# Mutations in a minibinder against a long-chain-fatty-acid–CoA ligase

The site on the long-chain-fatty-acid–CoA ligase of Methanosarcina horonobensis posed a mixed chemical problem: aliphatic side chains, charged groups and a strand backbone lay close together, and a 67-residue minibinder had to accommodate them all. Every structure and outcome here was computed rather than measured, and real binding may differ.

Target sequence, possibly a single domain of the enzyme: METDAHITERARKTPQNIALEEGKNSISCSCLENGINAIASYLKDFKHCRFAILAESGIQYAKLLLAIYRSENISVPLPIEFPRFSLGQLSVKVLL

Starting binder: GHLRFGGVTDEEDRAVRRFAEEFARRGLPHTPSSLERLRREFRERYPDASDAALILLEVLYARALAR

Predicted structure:
């Protein structure tokens, strides 16, 4: 994914620049890249698996989404209140 | 709070947000083909869209679908 390479390049070239911000919270380009890699490493043994995202924070949401993409998996964005019974019917794994 | 991606101009931010909401209302599943269509159609309307704007677009689309 072209946009994935862009994130890595910014982390290399401008590591301390702010990549994402939401209210009082922010994350630098290097921290975003490191966070994505940490999650993607956890996911490396899964390919083409469906992962539900149930995060309220937009920054955390972006990290999870981008890590699922980097690890060649499929994101299933869901509201935080989504019923757990319904998750079983979707045949998805859950990331928090 | 208002999620922002660094390097996205205010004009791009407004365009991305509108388009993400509009596209989400189509009710398409969140799949690689829908994401490719999202990117392609956004670039057709905004040919000078930055890579940063496209990243934000995908994140906001996913969030809009989750609502």

Each candidate was made from, and compared with, the best design at that point, called the parent sequence. All mutations were in the binder.

## p.Val59Ile

Binder Val59, in helix 3, rested against target Ala62 and Leu65. The predicted binding verdict on p.Val59Ile was favorable, and the mutation was carried forward. Isoleucine kept the same partners, so its extra carbon probably filled this nonpolar patch more completely.

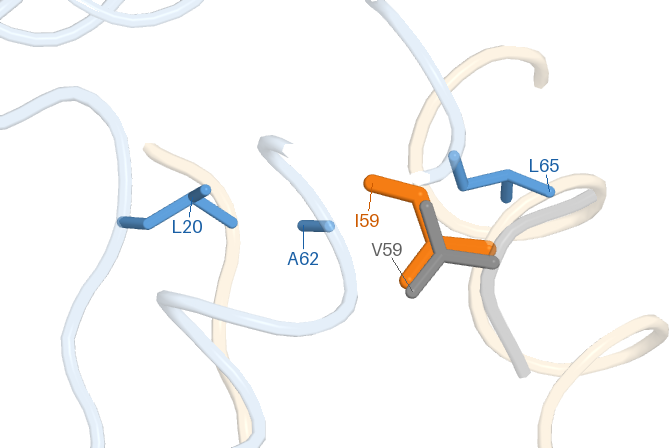
Binder p.Val59Ile, with the old side chain in gray, the new one in orange, and target Leu20, Ala62 and Leu65 in blue. Here and below, any dashes link polar atoms that lie close in one sampled model; the text follows the consensus of the predictions, so the two can differ.

## p.Gly1Ile

The binder's terminal Gly1 grazed target Glu22. Against the parent sequence, p.Gly1Ile was predicted to bind worse and was dropped. Isoleucine lay against Glu22, where a hydrocarbon may have hindered hydration of the carboxylate.

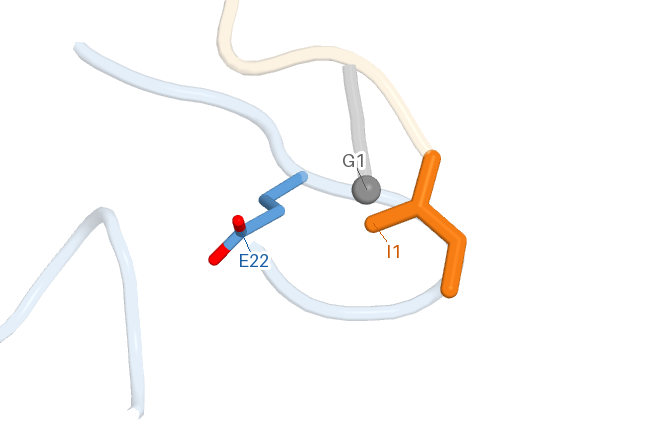
Binder p.Gly1Ile beside target Glu22.

## p.Arg43Thr

Binder Arg43, in helix 2, formed a salt bridge with target Glu2. The modelled effect of p.Arg43Thr was to reduce binding, and arginine stayed. Threonine made no lasting target contact, presumably being too short, and had no charge to replace the ion pair.

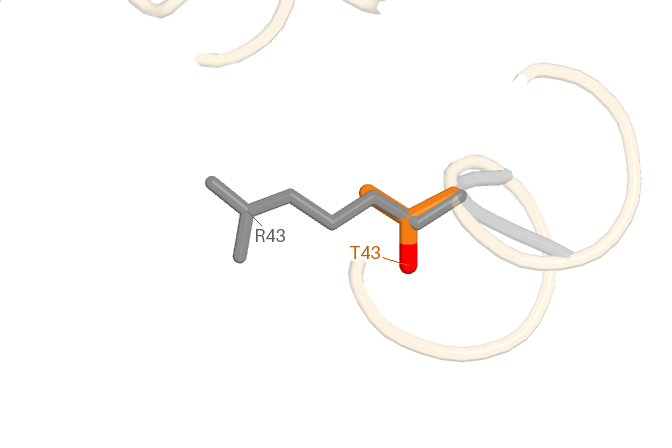
Binder p.Arg43Thr, with the old binder overlaid on the new pose and no target residue near enough to draw.

## p.His2Phe, p.Leu3Thr and p.Arg39Gln

In the binder's opening loop, His2 skimmed target Glu21, Glu22 and Gly23, while Leu3 nestled against target Leu20, Gly58 and Ile59. Binder Arg39, in helix 2, brushed target Met1. Introduced together, the mutations severely compromised predicted affinity and were discarded. The binder could not be placed reliably; loss of the leucine's nonpolar contacts was one possible cause.

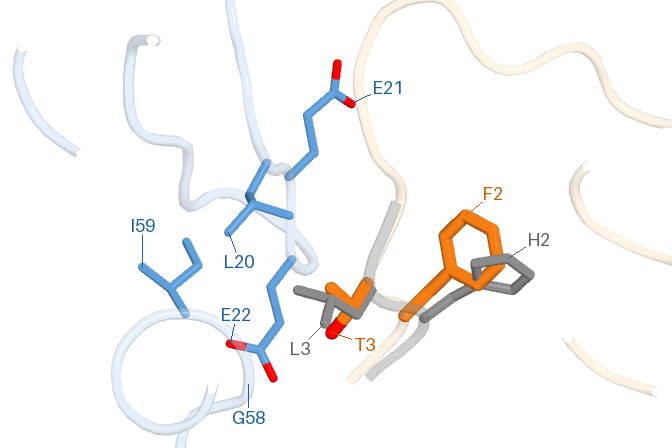
Binder p.Leu3Thr and p.His2Phe with target Leu20, Glu21, Glu22, Gly58 and Ile59.

## p.Gly6Glu and p.Arg63Ile

The loop backbone of binder Gly6 hydrogen-bonded to target Arg10 and Ala19. Binder Arg63, in helix 3, paired with target Glu22 and leaned on target Tyr61. The computed verdict was unfavorable, and neither mutation was kept. Glu6 added a hydrogen bond to target Asn17 and contact with Ile18 and Ala19, while Ile63 retained Tyr61. Lost salt bridges, to target Glu22 and between binder Arg43 and target Glu2, may have outweighed these gains.

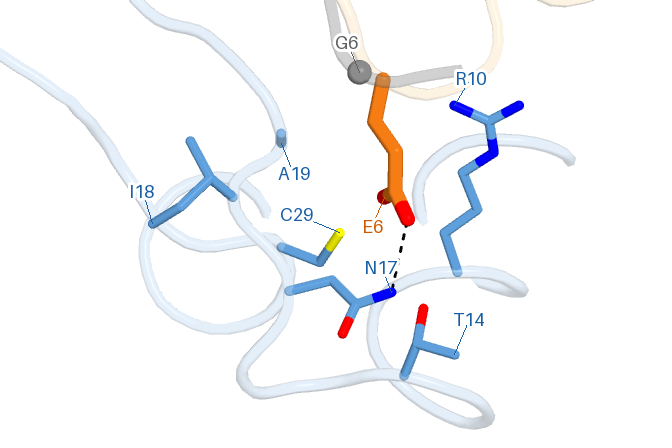
Binder p.Gly6Glu with target Arg10, Asn17, Ile18 and Ala19.

## p.Phe5Trp and p.Ala62Phe

Binder Phe5, in the opening loop, contacted target Arg10, Ala19 and Leu20; binder Ala62, in helix 3, met target Leu65. Relative to the parent sequence, predicted binding was far worse, and the candidate was dropped. No dependable complex emerged. Either larger ring could have crowded the interface.

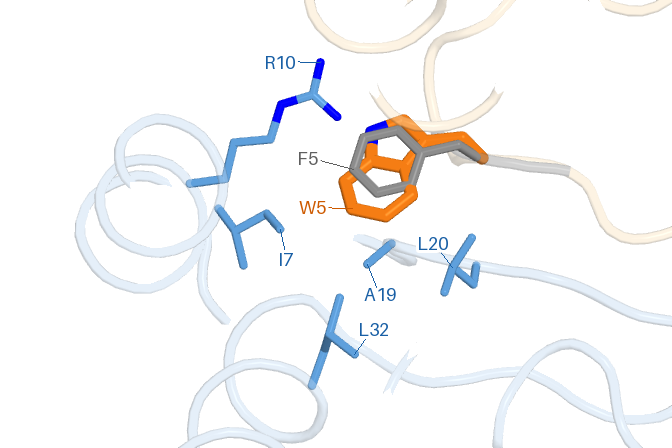
Binder p.Phe5Trp among target Ile7, Arg10, Ala19, Leu20 and Leu32.

## p.Arg39Met, p.Ala62Asn and p.Leu65Phe

Binder Ala62 sat against target Leu65, while binder Arg39 and Leu65 (helix 3) only just reached target Met1 and Pro77, respectively. The mutations sharply reduced expected binding and were rejected. The binding geometry became uncertain. A polar amide facing leucine was a plausible liability, although its effect was not isolated.

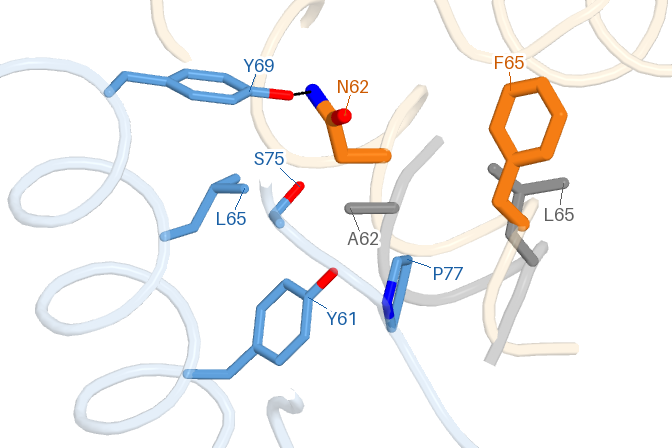
Binder p.Ala62Asn and p.Leu65Phe with target Tyr61, Leu65, Tyr69, Ser75 and Pro77.

## p.Leu3Ile and p.His30Phe

Binder Leu3 contacted target Leu20, Gly58 and Ile59; binder His30, in a loop, hydrogen-bonded to target Ser75 and rested on Pro77. With both mutations introduced, predicted affinity was roughly conserved, and the parent sequence stood. Ile3 kept the leucine's partners, Phe30 met target Leu65, Ser75 and Pro77, and binder Arg43 lost its salt bridge. The mutations could have been individually neutral or have offset each other.

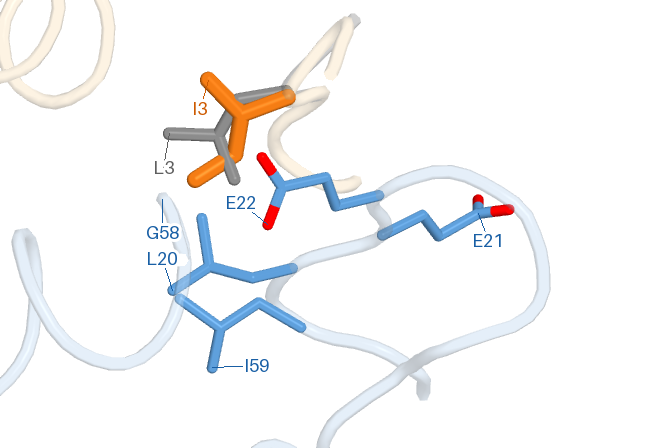
Binder p.Leu3Ile with target Leu20, Glu21, Glu22, Gly58 and Ile59.

## p.Ala52Glu, p.Glu58Pro and p.Leu65Met

These binder residues in helix 3 made only glancing contacts: Ala52 with target His6, Glu58 with target Thr3 and Leu65, and Leu65 with target Pro77. The modelled verdict was strongly unfavorable, and the candidate was discarded. Glu52 gained a salt bridge to target Arg10, which lost its bond to binder Gly6, and Met65 settled on Pro77. Proline, lacking an amide hydrogen, may have distorted the helix.

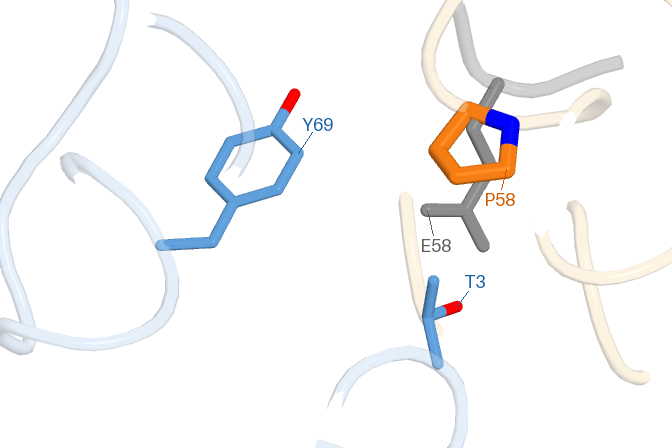
Binder p.Glu58Pro with target Thr3 and Tyr69.

## p.Ile55Tyr, p.Ala62Val and p.Arg63Ile

In helix 3, binder Ile55 covered target Thr3, His6 and Ile7, Ala62 met target Leu65, and Arg63 engaged target Glu22 and Tyr61. Compared with the parent sequence, the candidate was predicted to bind far worse and was dropped. Its placement was unreliable, leaving excess bulk at binder position 55 or 62 as a tentative explanation.

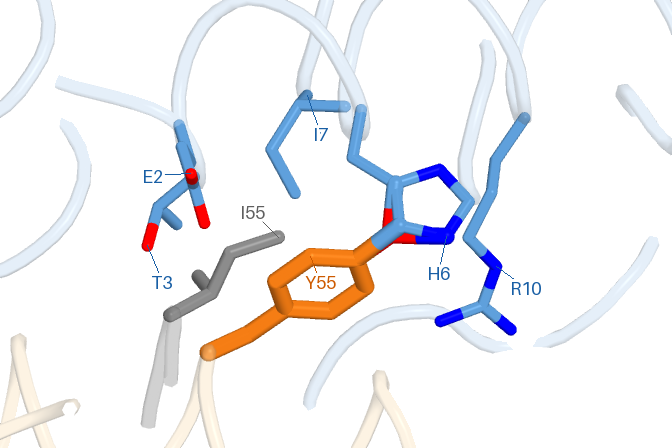
Binder p.Ile55Tyr with target Glu2, Thr3, His6, Ile7 and Arg10.

## p.Leu3His

Binder Leu3 occupied the patch formed by target Leu20, Gly58 and Ile59. On its own, p.Leu3His greatly reduced computed binding, so leucine stayed. No trustworthy arrangement was found, suggesting that this nonpolar patch anchored the loop and tolerated a polar ring poorly.

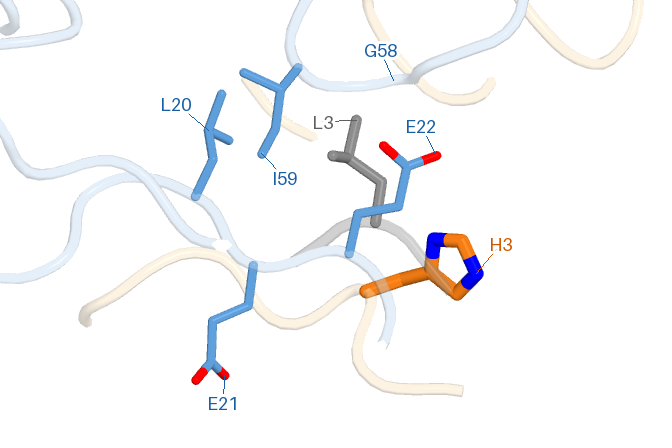
Binder p.Leu3His with target Leu20, Glu21, Glu22, Gly58 and Ile59.

## p.Leu65Gly

Binder Leu65 lightly touched target Pro77. Introduced into the binder, p.Leu65Gly compromised predicted affinity and was rejected. The light contact persisted, but binder His30, Arg43 and Ala66 lost interactions with target Ser75, Glu2 and Leu78, respectively. Flexible glycine probably loosened the end of helix 3.

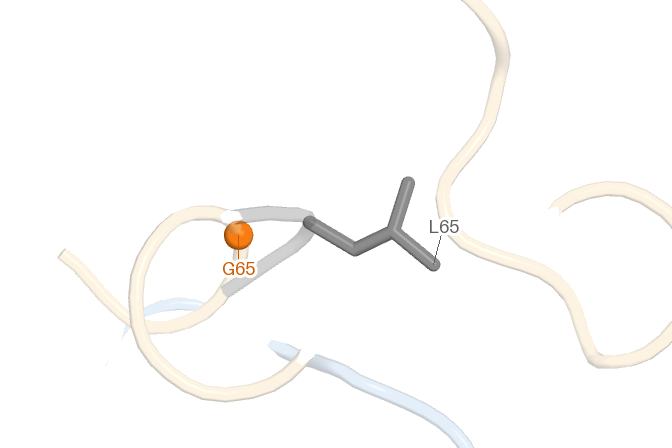
Binder p.Leu65Gly, with no target residue near enough to draw.

## p.His30Phe

Binder His30 still hydrogen-bonded to target Ser75 and lay on Pro77. For p.His30Phe alone, the predicted verdict was favorable, and it entered the parent sequence. The ring contacted target Leu65, Ser75 and Pro77, and this burial apparently outweighed losing both the hydrogen bond and binder Arg43's salt bridge. By inference, p.Leu3Ile had cancelled the benefit earlier.

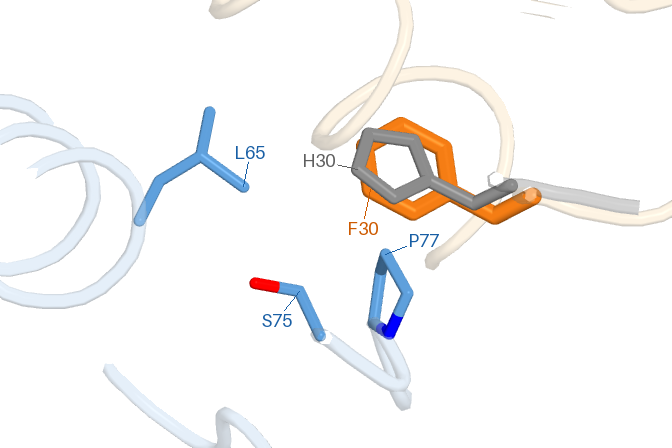
Binder p.His30Phe with target Leu65, Ser75 and Pro77.

## p.Thr31Asp and p.Ile55Asp

Binder Thr31, in a loop, had no persistent target partner, whereas Ile55 lay across target Thr3, His6 and Ile7. Against the parent sequence, predicted binding was far better, and both mutations were kept.

Asp55 hydrogen-bonded to target Thr3 and His6 and formed a salt bridge with Arg10. Binder Phe30 and Leu35 gained contact with target Met1, and binder Arg39 with target Glu2. Meanwhile, binder Phe5 and Gly6 released Arg10, and binder Ile59 left target Leu65. A carboxylate likely suited the surrounding hydroxyl, imidazole and guanidinium groups, although Asp31, still without a partner, may have contributed indirectly.

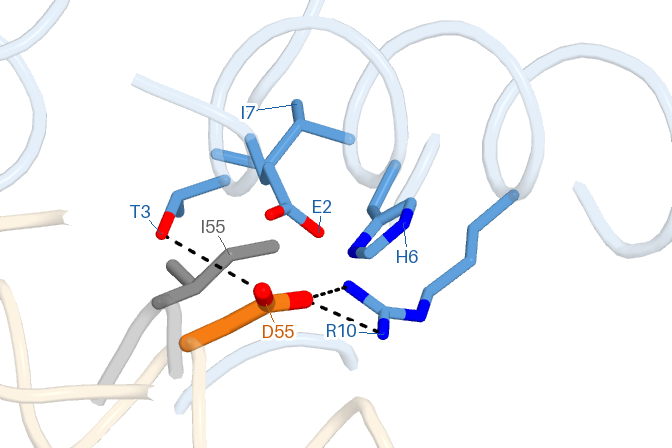
Binder p.Ile55Asp with target Glu2, Thr3, His6, Ile7 and Arg10.

## p.Leu3Ile, p.Ala62Ser and p.Leu65Met

Binder Leu3 contacted target Leu20, Gly58 and Ile59, while binder Ala62 and Leu65 met target Leu65 and Pro77, respectively. The mutations lowered modelled binding and were dropped. Ser62 hydrogen-bonded to target Tyr61 and Met65 retained Pro77, but Ile3 exchanged target Leu20 and Ile59 for Glu22, and binder Phe30 and Leu35 left target Met1. Poorer nonpolar burial was the likely cost.

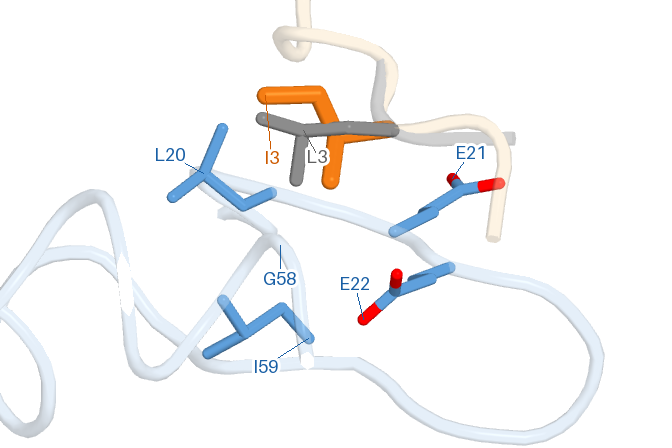
Binder p.Leu3Ile beside target Leu20, Glu21, Glu22, Gly58 and Ile59.

## p.Glu58Lys

Binder Glu58 now rested on target Met1 and hydrogen-bonded to Thr3. Introducing p.Glu58Lys severely compromised expected affinity, and glutamate stayed. Lysine reached target Leu65 and paired with target Glu2, but binder Phe30 and Leu35 lost Met1, and binder Arg39 lost Glu2. The new salt bridge apparently could not replace the network around the target's amino terminus.

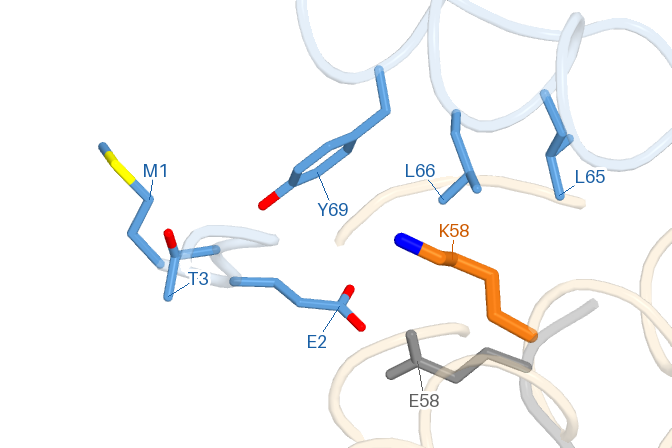
Binder p.Glu58Lys with target Met1, Glu2, Thr3 and Leu65.

## p.Gly6Asn, p.Asp51Gln and p.Arg63Ala

Binder Gly6 shared a backbone hydrogen bond with target Ala19. In helix 3, Asp51 touched target His6, and Arg63 contacted target Tyr61 and bonded to the backbone of target Glu56. The computed verdict was favorable, and all were carried forward. Asn6 kept the backbone bond and added target Ile18, Gln51 hydrogen-bonded to target His6 and Arg10, and Ala63 retained Tyr61. The added contacts plausibly helped, but this candidate could not separate their contributions.

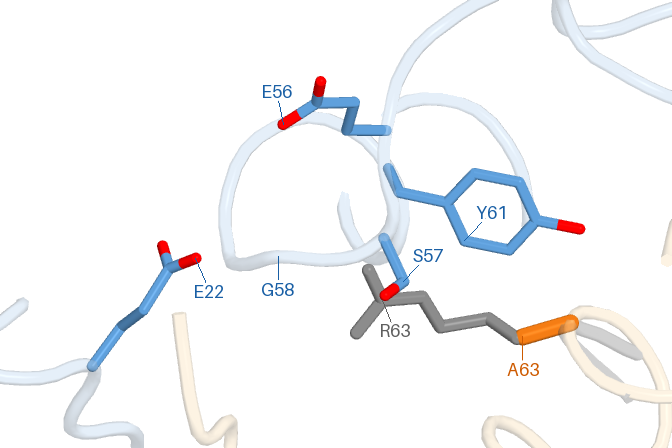
Binder p.Arg63Ala with target Glu22, Glu56, Ser57, Gly58 and Tyr61.

## p.Ala66Ile

Binder Ala66, near the end of helix 3, fitted against target Pro77 and Leu78. Relative to the parent sequence, p.Ala66Ile was predicted to bind far worse and was discarded. Isoleucine additionally reached target Pro79, but binder Phe30 lost target Ser75 and Pro77, and binder Leu65 also lost Pro77. The branched side chain may have wedged the surfaces apart.

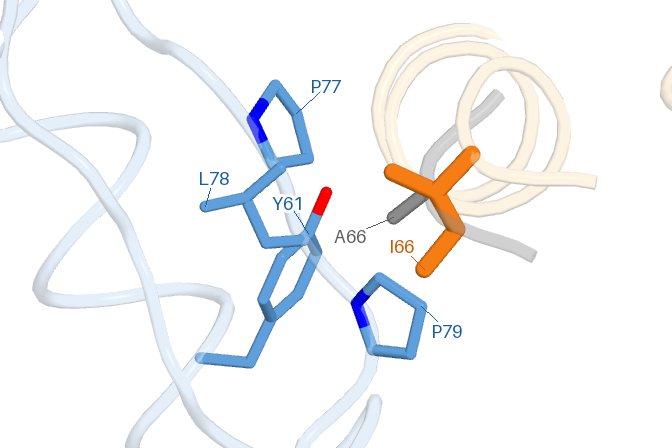
Binder p.Ala66Ile with target Tyr61, Pro77, Leu78 and Pro79.

## p.Ala63Arg

Binder Ala63 touched target Tyr61. The reversion p.Ala63Arg left predicted binding about as it was, and alanine stayed. Arginine regained its bond to the backbone of target Glu56 without evident benefit, suggesting that the earlier gain came from binder Asn6, Gln51 or both.

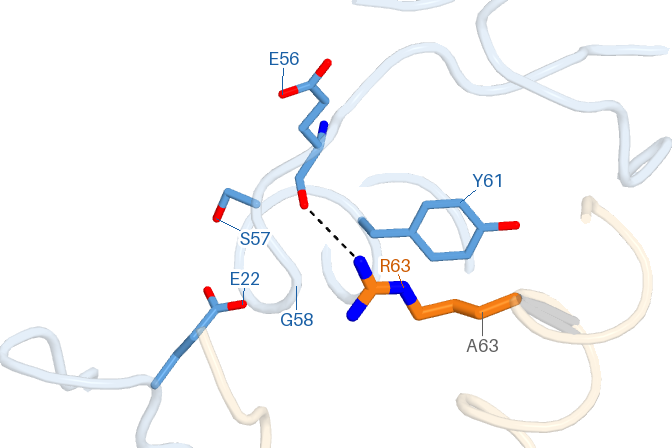
Binder p.Ala63Arg with target Glu22, Glu56, Ser57, Gly58 and Tyr61.

## The resulting binder and the site's preferences

The best design carried p.Gly6Asn, p.His30Phe, p.Thr31Asp, p.Asp51Gln, p.Ile55Asp, p.Val59Ile and p.Arg63Ala. It was predicted to bind far better than the starting binder, with a confidently modelled interface.

Final binder: GHLRFNGVTDEEDRAVRRFAEEFARRGLPFDPSSLERLRREFRERYPDASQAALDLLEILYAAALAR

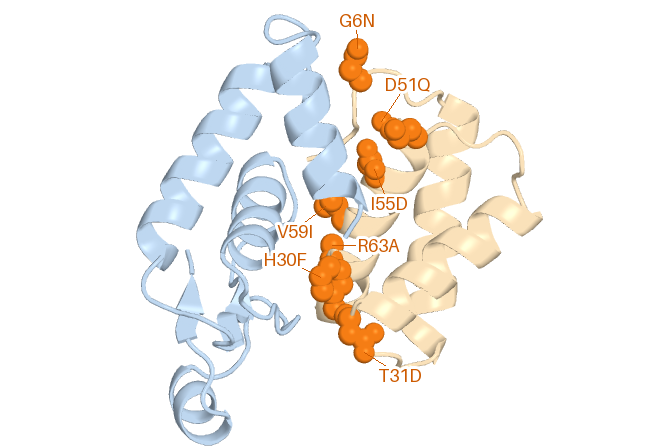
The final complex, with the target pale blue, the binder pale orange and side chains differing from the start as orange spheres.

The predictions favored polar partners for the target's first helix: binder Asp55 facing target Thr3, His6 and Arg10, binder Glu58 at the target's amino terminus, and possibly binder Gln51 alongside. Asp55 and Gln51 were tested only together with other mutations.

Elsewhere they favored fitted nonpolar side chains: binder Leu3 and Phe5 around target Leu20, binder Ile59 against target Ala62 and Leu65, and binder Phe30 against target Leu65 and Pro77. Backbone hydrogen bonds tied binder positions 4 and 6 to the target strand, and binder position 63 accepted alanine or arginine.

Alanine remained the best-supported choice at binder positions 62 and 66, although position 62 was never varied alone. In the binder, the predictions argued against isoleucine at position 1, polar or beta-branched residues at 3, threonine at 43, lysine and probably proline at 58, glycine at 65, and isoleucine's bulk at 66.